User: The target is a carrier domain-containing protein from Rhodobacterales: MPENTVSDQAMRAFLRSSVARIAKRPVEEIDDETPIQDYGLTSLEVVILSGSLEDEFGLEIDPALVFEFRTIDLVCERLAGDRG

The starting binder is a nanobody: DVQLVESGGGLVQPGGSLRLSCAASGRTSNIYLMGWFRQAPGKAREFVVAIRNNGRIQDAVSLEGRFTISRDNAKNTVYLQINSLRPEDTAVYYCASVALSSPDYSSLDDYDDYWGQGTLVTVSS

Predicted starting complex, target first:
Amino acid sequence: MPENTVSDQAMRAFLRSSVARIAKRPVEEIDDETPIQDYGLTSLEVVILSGSLEDEFGLEIDPALVFEFRTIDLVCERLAGDRG
Amino acid sequence: DVQLVESGGGLVQPGGSLRLSCAASGRTSNIYLMGWFRQAPGKAREFVVAIRNNGRIQDAVSLEGRFTISRDNAKNTVYLQINSLRPEDTAVYYCASVALSSPDYSSLDDYDDYWGQGTLVTVSS
């Protein structure tokens, strides 16, 4: 059974895949430095995204943190600090 | 499909409290999340608080814990307790829900969202 052991690459891959699915974009169009909301996610979709991230990695995430940190890069940096 | 009916809005004084209700009916078995958004005049709709089917609560940090959600599963109803009301809390409060085709988060593109018509909360000095 694959472990949900968090590596930086695993979290980034999950976020790219989740944003792509929600925004209905190819995953190849998602990059770590573009604000997540520039892909067209609504506030309800941000809540959905943060919830799926919580469940995947066993974290606690305020949905407003996605708005505050904006990008996959910064979100992952913040979450690495919380794991650390 | 899901129908959402909000109630409990009204006129309150600053420092007061108010409890809003949102009753869900229809196909409620696949509801993943219920929650509250608000929209003040001339502003974008903003997230307030939500509760997921597993009981996890997600709330907006900027509201400083003054907004508490609770759920009555027997009635498919969520409540929003608003305490220490301030004039800037004046807004139309909307109940929202998300129903997923399955509980698997990999199916995020396979969901429906439902919104109530809103209930007005006015906080007057």

How does it sit?

Expert: All structures here are models, so every effect on binding is computed rather than measured. Numbering runs sequentially along each chain, not by an antibody scheme.

The binder's framework residues F37, F47 and W115, with V98, L108 and Y111 of CDR3, cover the target's hydrophobic helical patch of L44, V47 and I48. In CDR2, binder R52 pairs with target E54 and D55, R56 pairs with E54, and Q58 hydrogen-bonds to target S50. In CDR3, D109 forms a salt bridge with target R21.

User: After the replacements L33I and D109L, is the binder predicted to bind more or less avidly?

Expert: Less avidly, by prediction, and the variant has no reliable placement. Leucine cannot keep D109's salt bridge to target R21, a plausible cost, though L33I in CDR1 also alters a residue grazing target L44 and V47.

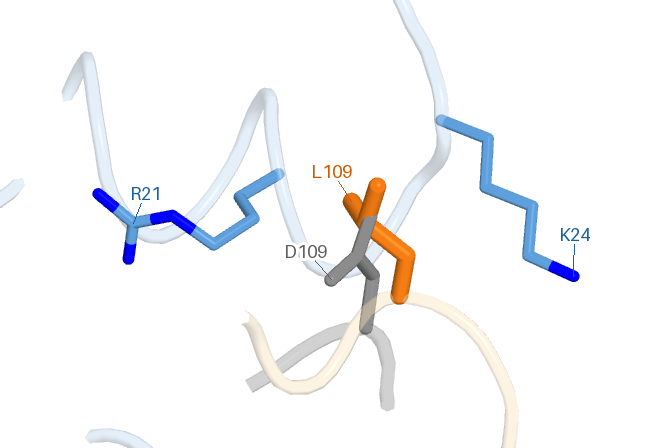
D109L near target R21 and K24, with old side chains gray, new ones orange and target residues blue. Only one of the repeated predictions is pictured each time, with dashes for its possible hydrogen bonds; the text counts only contacts that most of the models share.

User: Is the variant with Y32F, R52N and Y105G expected to bind less well than the incumbent, the best design so far?

Expert: Yes, far weaker binding is predicted, with no dependable pose. Binder Y32 and Y105 only brush the target, so the likeliest culprit is R52N: short, neutral asparagine cannot form salt bridges with target E54 and D55.

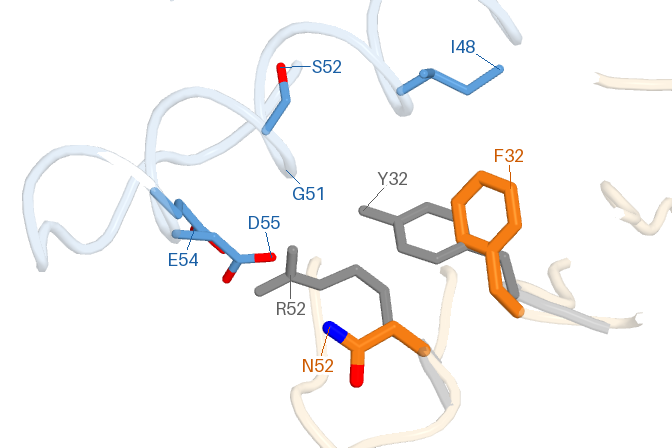
R52N and Y32F laid onto the earlier pose, near target I48, E54 and D55.

User: Does A50S push predicted affinity up or down?

Expert: Up, in the models, so it is carried forward. This CDR2 residue only skims target V47, before and after. However, binder Q58 gains hydrogen bonds to target E54 and the I61 backbone, suggesting that serine helps indirectly by settling the loop.

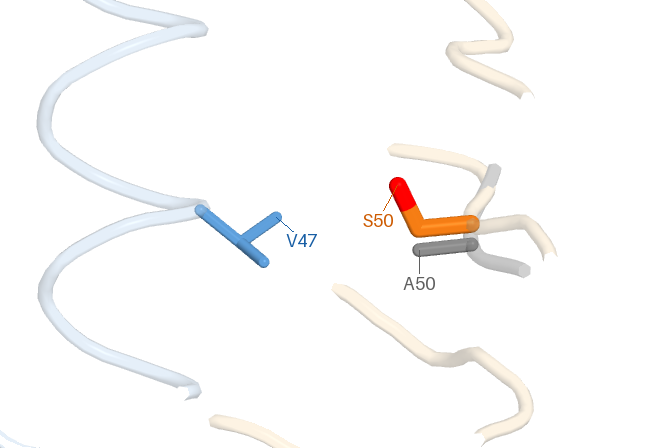
A50S beside target V47.

User: Is Q58W with L108D a gain or a loss?

Expert: A large predicted loss, with no trustworthy pose. Bulky tryptophan is unlikely to reproduce Q58's hydrogen bonds, while aspartate puts a charge where leucine lay against target I22 and I48. Either could be responsible.

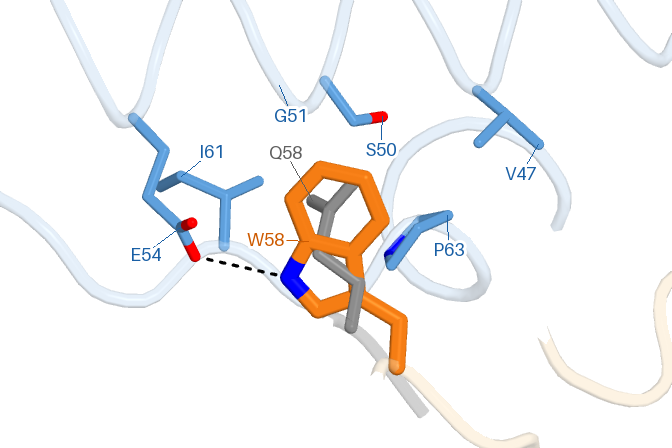
Q58W among target S50, E54, I61 and P63.

User: Do Y32M and R56L improve recognition of the target?

Expert: No, predicted recognition worsens sharply, and the placement becomes uncertain. Binder Y32 only grazes target I48, whereas R56 has a salt bridge to E54 that leucine cannot make. I suspect the lost charge, though this trial cannot separate the two.

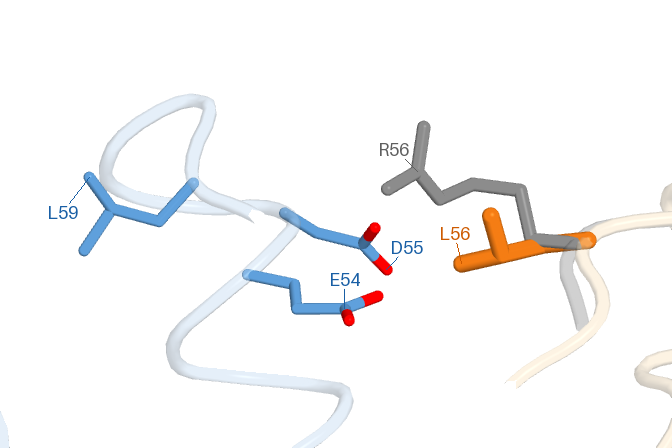
R56L laid onto the earlier pose, near target E54, D55 and L59.

User: After D109W, is modelled binding more or less avid?

Expert: Less avid, the prediction says. In this incumbent, the aspartate only lightly touches target R21 and K24. Tryptophan rests against R21, but binder A96 loses contact with target L44. An acid probably suits these basic neighbors better than a large ring.

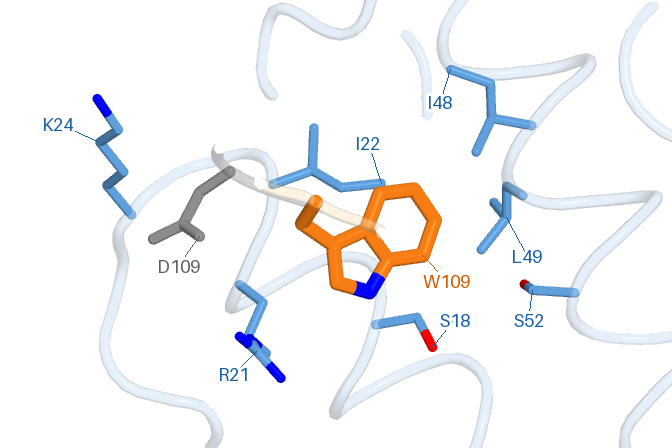
D109W near target R21, I22 and K24.

User: Is S50A with L108S predicted to bind less well than the incumbent?

Expert: Yes, much weaker binding is expected, without a credible pose. The binder gives up its helpful serine at 50, along with leucine's contact with target I22 and I48. How the cost divides is unclear.

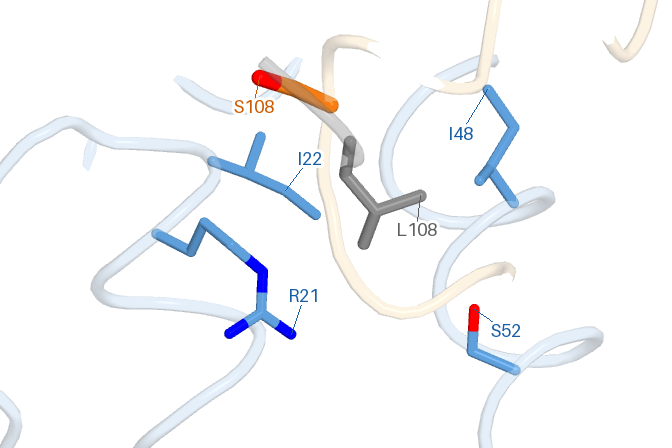
L108S near target I22 and I48.

User: Which way do R56F, L108Y and D113S move computed affinity?

Expert: Down, in the models. Binder F56 merely brushes target D55 instead of pairing with E54, Y108 finds no lasting contact, and S113 only skims the L44 that aspartate leaned on. Every replacement weakens a contact, so none can be singled out.

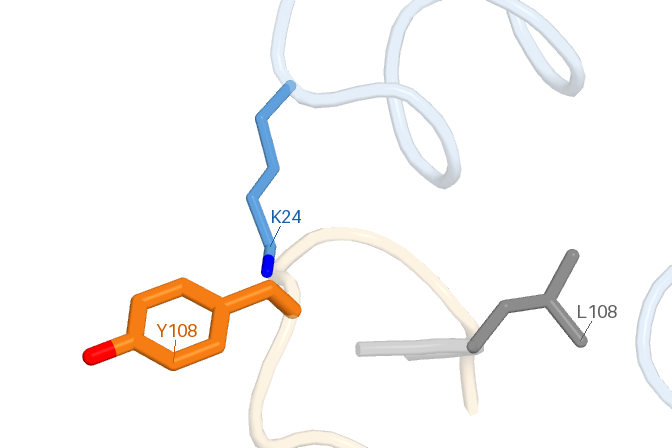
L108Y near target K24, with the old binder laid onto the new pose.

User: Are D59E, V98L and L108Q a gain or a loss?

Expert: Seemingly a wash in predicted binding, so the incumbent stays. Binder E59 remains peripheral, L98 adds contact with target E45, and Q108 lets go of I22 and I48. Binder Y111 loses its hold on E45 and I48, but Y32 and L33 meet I48, and D110 pairs with target K24. These shifts may cancel, so leucine at 108 looks dispensable in some settings.

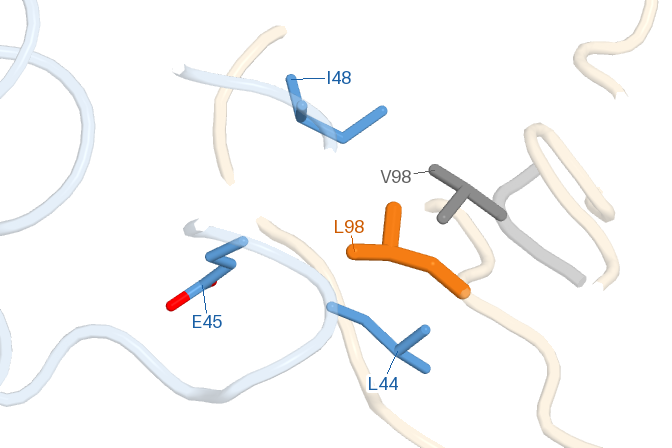
V98L against target L44, E45 and I48.

User: Does Q58F confer improved recognition?

Expert: No, modelled recognition worsens. The ring lies against target G51, E54 and P63 but cannot make glutamine's hydrogen bonds to target S50, E54 and the I61 backbone. Binder V61 also loses its backbone bond to target D62. This site appears to need polar bonding as well as filling.

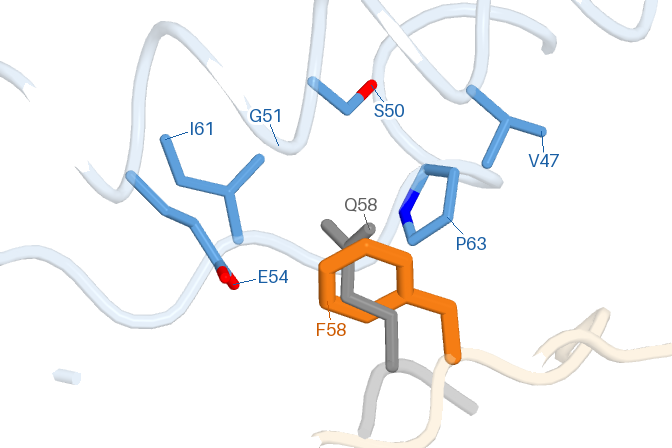
Q58F among target G51, E54, I61 and P63.

User: With L33I alone, is the binder expected to bind more or less avidly?

Expert: Less avidly, by prediction. Leucine grazes target L44 and V47, while isoleucine settles against I48, and binder F47 gains contact with target F67. These contacts do not explain the decline, but the result means the earlier loss with D109L cannot be blamed on position 109 alone.

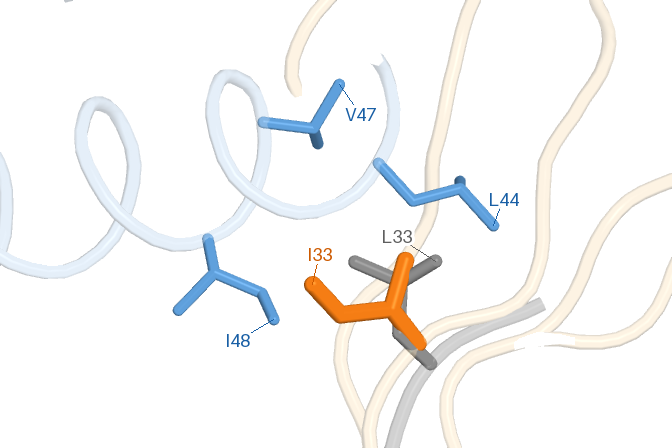
L33I near target L44, V47 and I48.

User: Is weaker binding expected from L108P with Y114L?

Expert: No, better binding is predicted, and both are kept. Proline gives up leucine's contact with target I22 and I48, and L114 only brushes L44. Binder Y111 loses its bond to target E45, but Y32 now meets I48 and D113 hydrogen-bonds to target T42. Proline may favor a useful CDR3 shape, though neither replacement is tested alone.

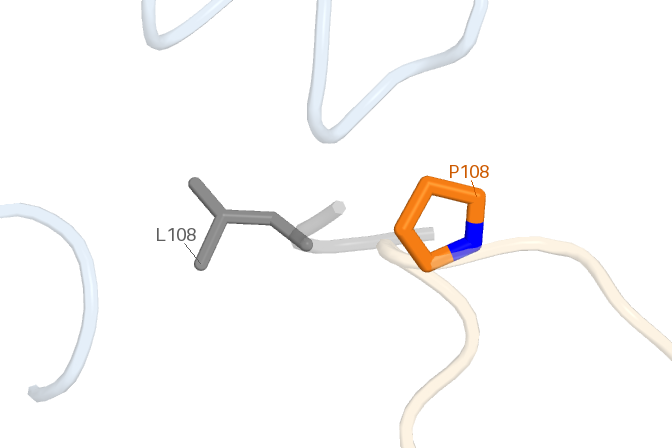
L108P, with the old binder laid onto the new pose and no target residue close enough to draw.

User: Do Q58H and Y111F push predicted affinity up or down?

Expert: Far down, as computed. Histidine keeps the bonds to target E54 and the I61 backbone but loses the one to target S50. Binder F111 adds contact with target I22, while R52 comes away from target G51 and D113 loosens against T42. With other contacts gained too, the size of the drop is not well explained.

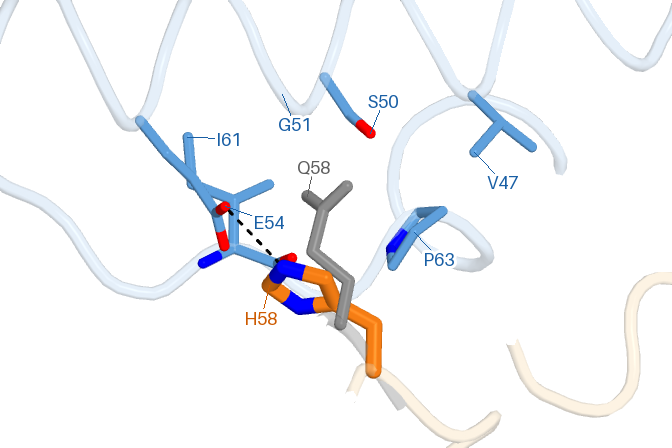
Q58H among target S50, E54, I61 and P63.

User: Is D59P with D109S a gain or a loss, in your view?

Expert: A predicted loss. Binder position 59 stays at the fringe, near target D62. Serine at 109 only grazes target K24, forfeiting the salt bridge that aspartate makes with R21 in this incumbent. That is the clearer cost, although proline could also strain CDR2.

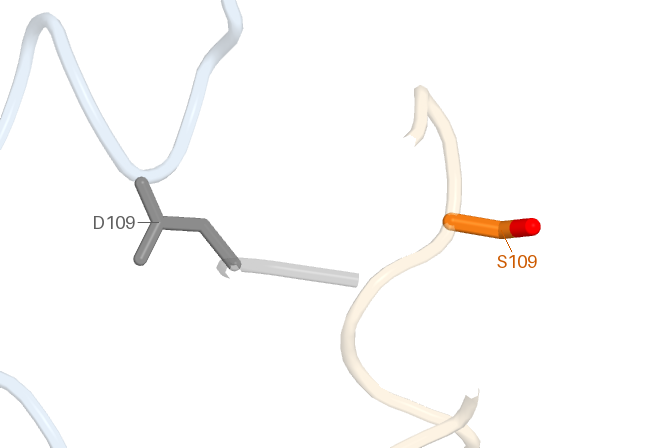
D109S, with the old binder laid onto the new pose and no target residue close enough to draw.

User: Do D59R, V98A and D113E improve recognition?

Expert: Yes, predicted recognition improves, and all three are carried forward. Binder R59 only brushes target D62, though its charge may suit that acidic area. A98 keeps target I48 but releases L44, and E113 retains the T42 bond while still lying near the like-charged E45. Despite some lost contacts, hydrogen bonds appear from binder N54, R56 and Y111 to target D55, the L59 backbone and E45, respectively. The credit belongs to the set.

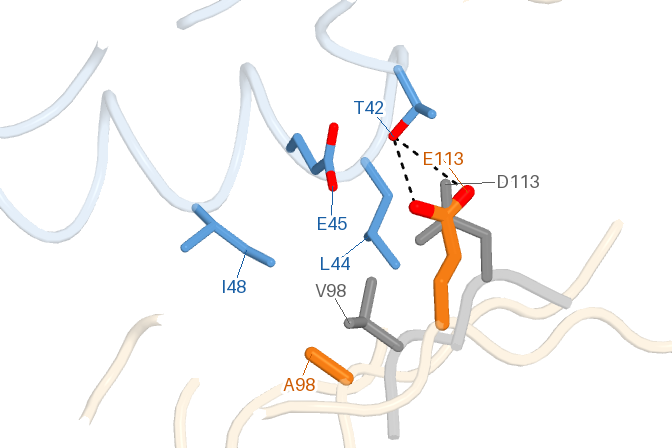
D113E and V98A near target T42, L44, E45 and I48.

User: After the binder takes S50R and R52Y, is modelled binding more or less avid?

Expert: Far less avid, by prediction, with no convincing placement. Tyrosine removes the charge that pairs with target E54 and D55, and the new arginine may crowd target V47, which serine only skimmed. A positive charge at 50 apparently cannot substitute for one at 52.

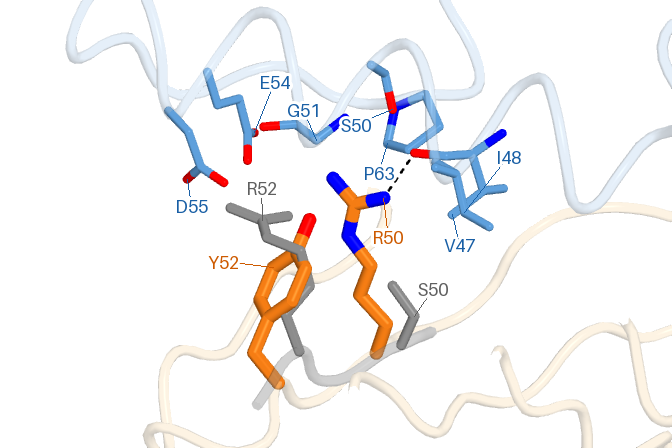
S50R and R52Y near target V47, G51, E54 and D55.

User: Is N53S with Y111V predicted to bind less well than the incumbent?

Expert: No, stronger binding is expected, and this becomes the incumbent. Binder position 53 has no lasting target contact either way. Valine drops tyrosine's hydrogen bond to target E45 but stays against I48. Binder N54 loses its bond to D55, while Y32 regains I48, A98 reaches L44 and D110 pairs with K24. A smaller residue at 111 may let CDR3 seat better, though N53S could contribute.

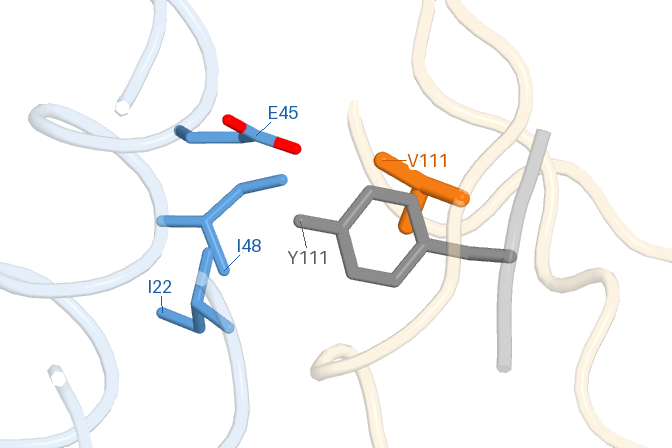
Y111V near target I22, E45 and I48.

User: Does D109G move computed affinity up or down?

Expert: Down, according to the models. Aspartate lies against target R21 and I22 and forms a salt bridge with R21, whereas glycine scarcely reaches R21. This isolated replacement supports the value of the acidic side chain, though glycine may also loosen the loop.

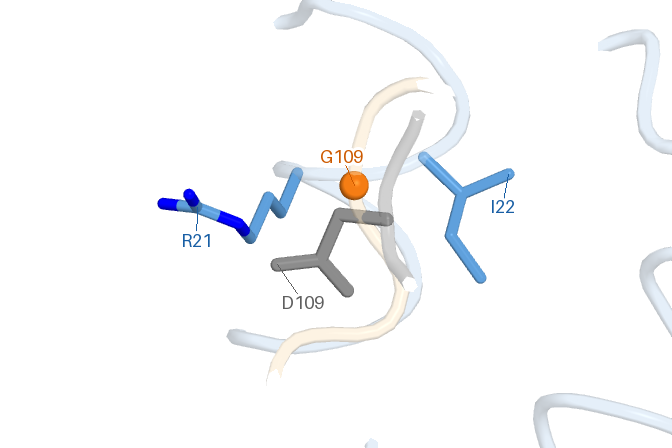
D109G beside target R21 and I22.

User: Which design is best overall?

Expert: The one carrying A50S, N53S, D59R, V98A, L108P, Y111V, D113E and Y114L. It is predicted to bind far better than the start, with a confidently modelled interface.

Its sequence is: DVQLVESGGGLVQPGGSLRLSCAASGRTSNIYLMGWFRQAPGKAREFVVSIRSNGRIQRAVSLEGRFTISRDNAKNTVYLQINSLRPEDTAVYYCASAALSSPDYSSPDDVDELWGQGTLVTVSS

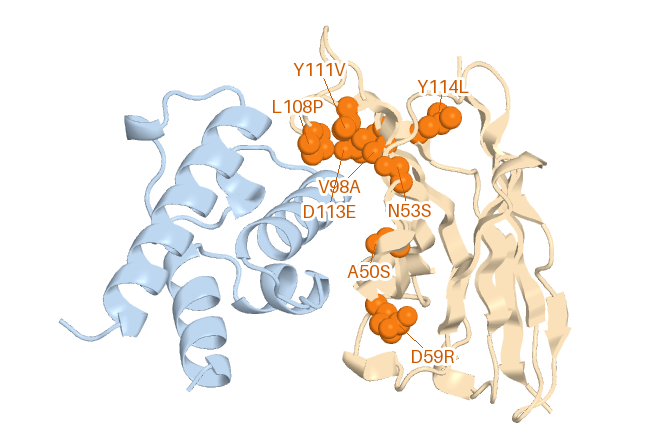
The whole final complex, with the target pale blue, the binder pale orange and side chains that differ from the start as orange spheres.

User: What does this target want from a binder?

Expert: The predictions favor hydrophobic cover flanked by matched charges. Binder F37 and F47 supply aromatic surface over target L44, V47, P63 and F67, while Y32 and the compact A96, A98, P108 and V111 cover L44 and I48.

On the target's acidic side, they favor arginines at binder 52 and 56 for E54 and D55, glutamine at 58 for hydrogen bonds to target S50 and the I61 backbone, and a small serine at binder 50. On its basic side, they favor aspartates at binder 109 and 110, facing R21 and K24. Binder E113 adds a hydrogen bond to target T42.

They disfavor rings at binder 58, isoleucine at 33 and losing the acid at 109. Removing either arginine also fares badly, though always alongside other replacements. Extra hydrophobic contact does not reliably pay here, especially when it costs a salt bridge or hydrogen bond.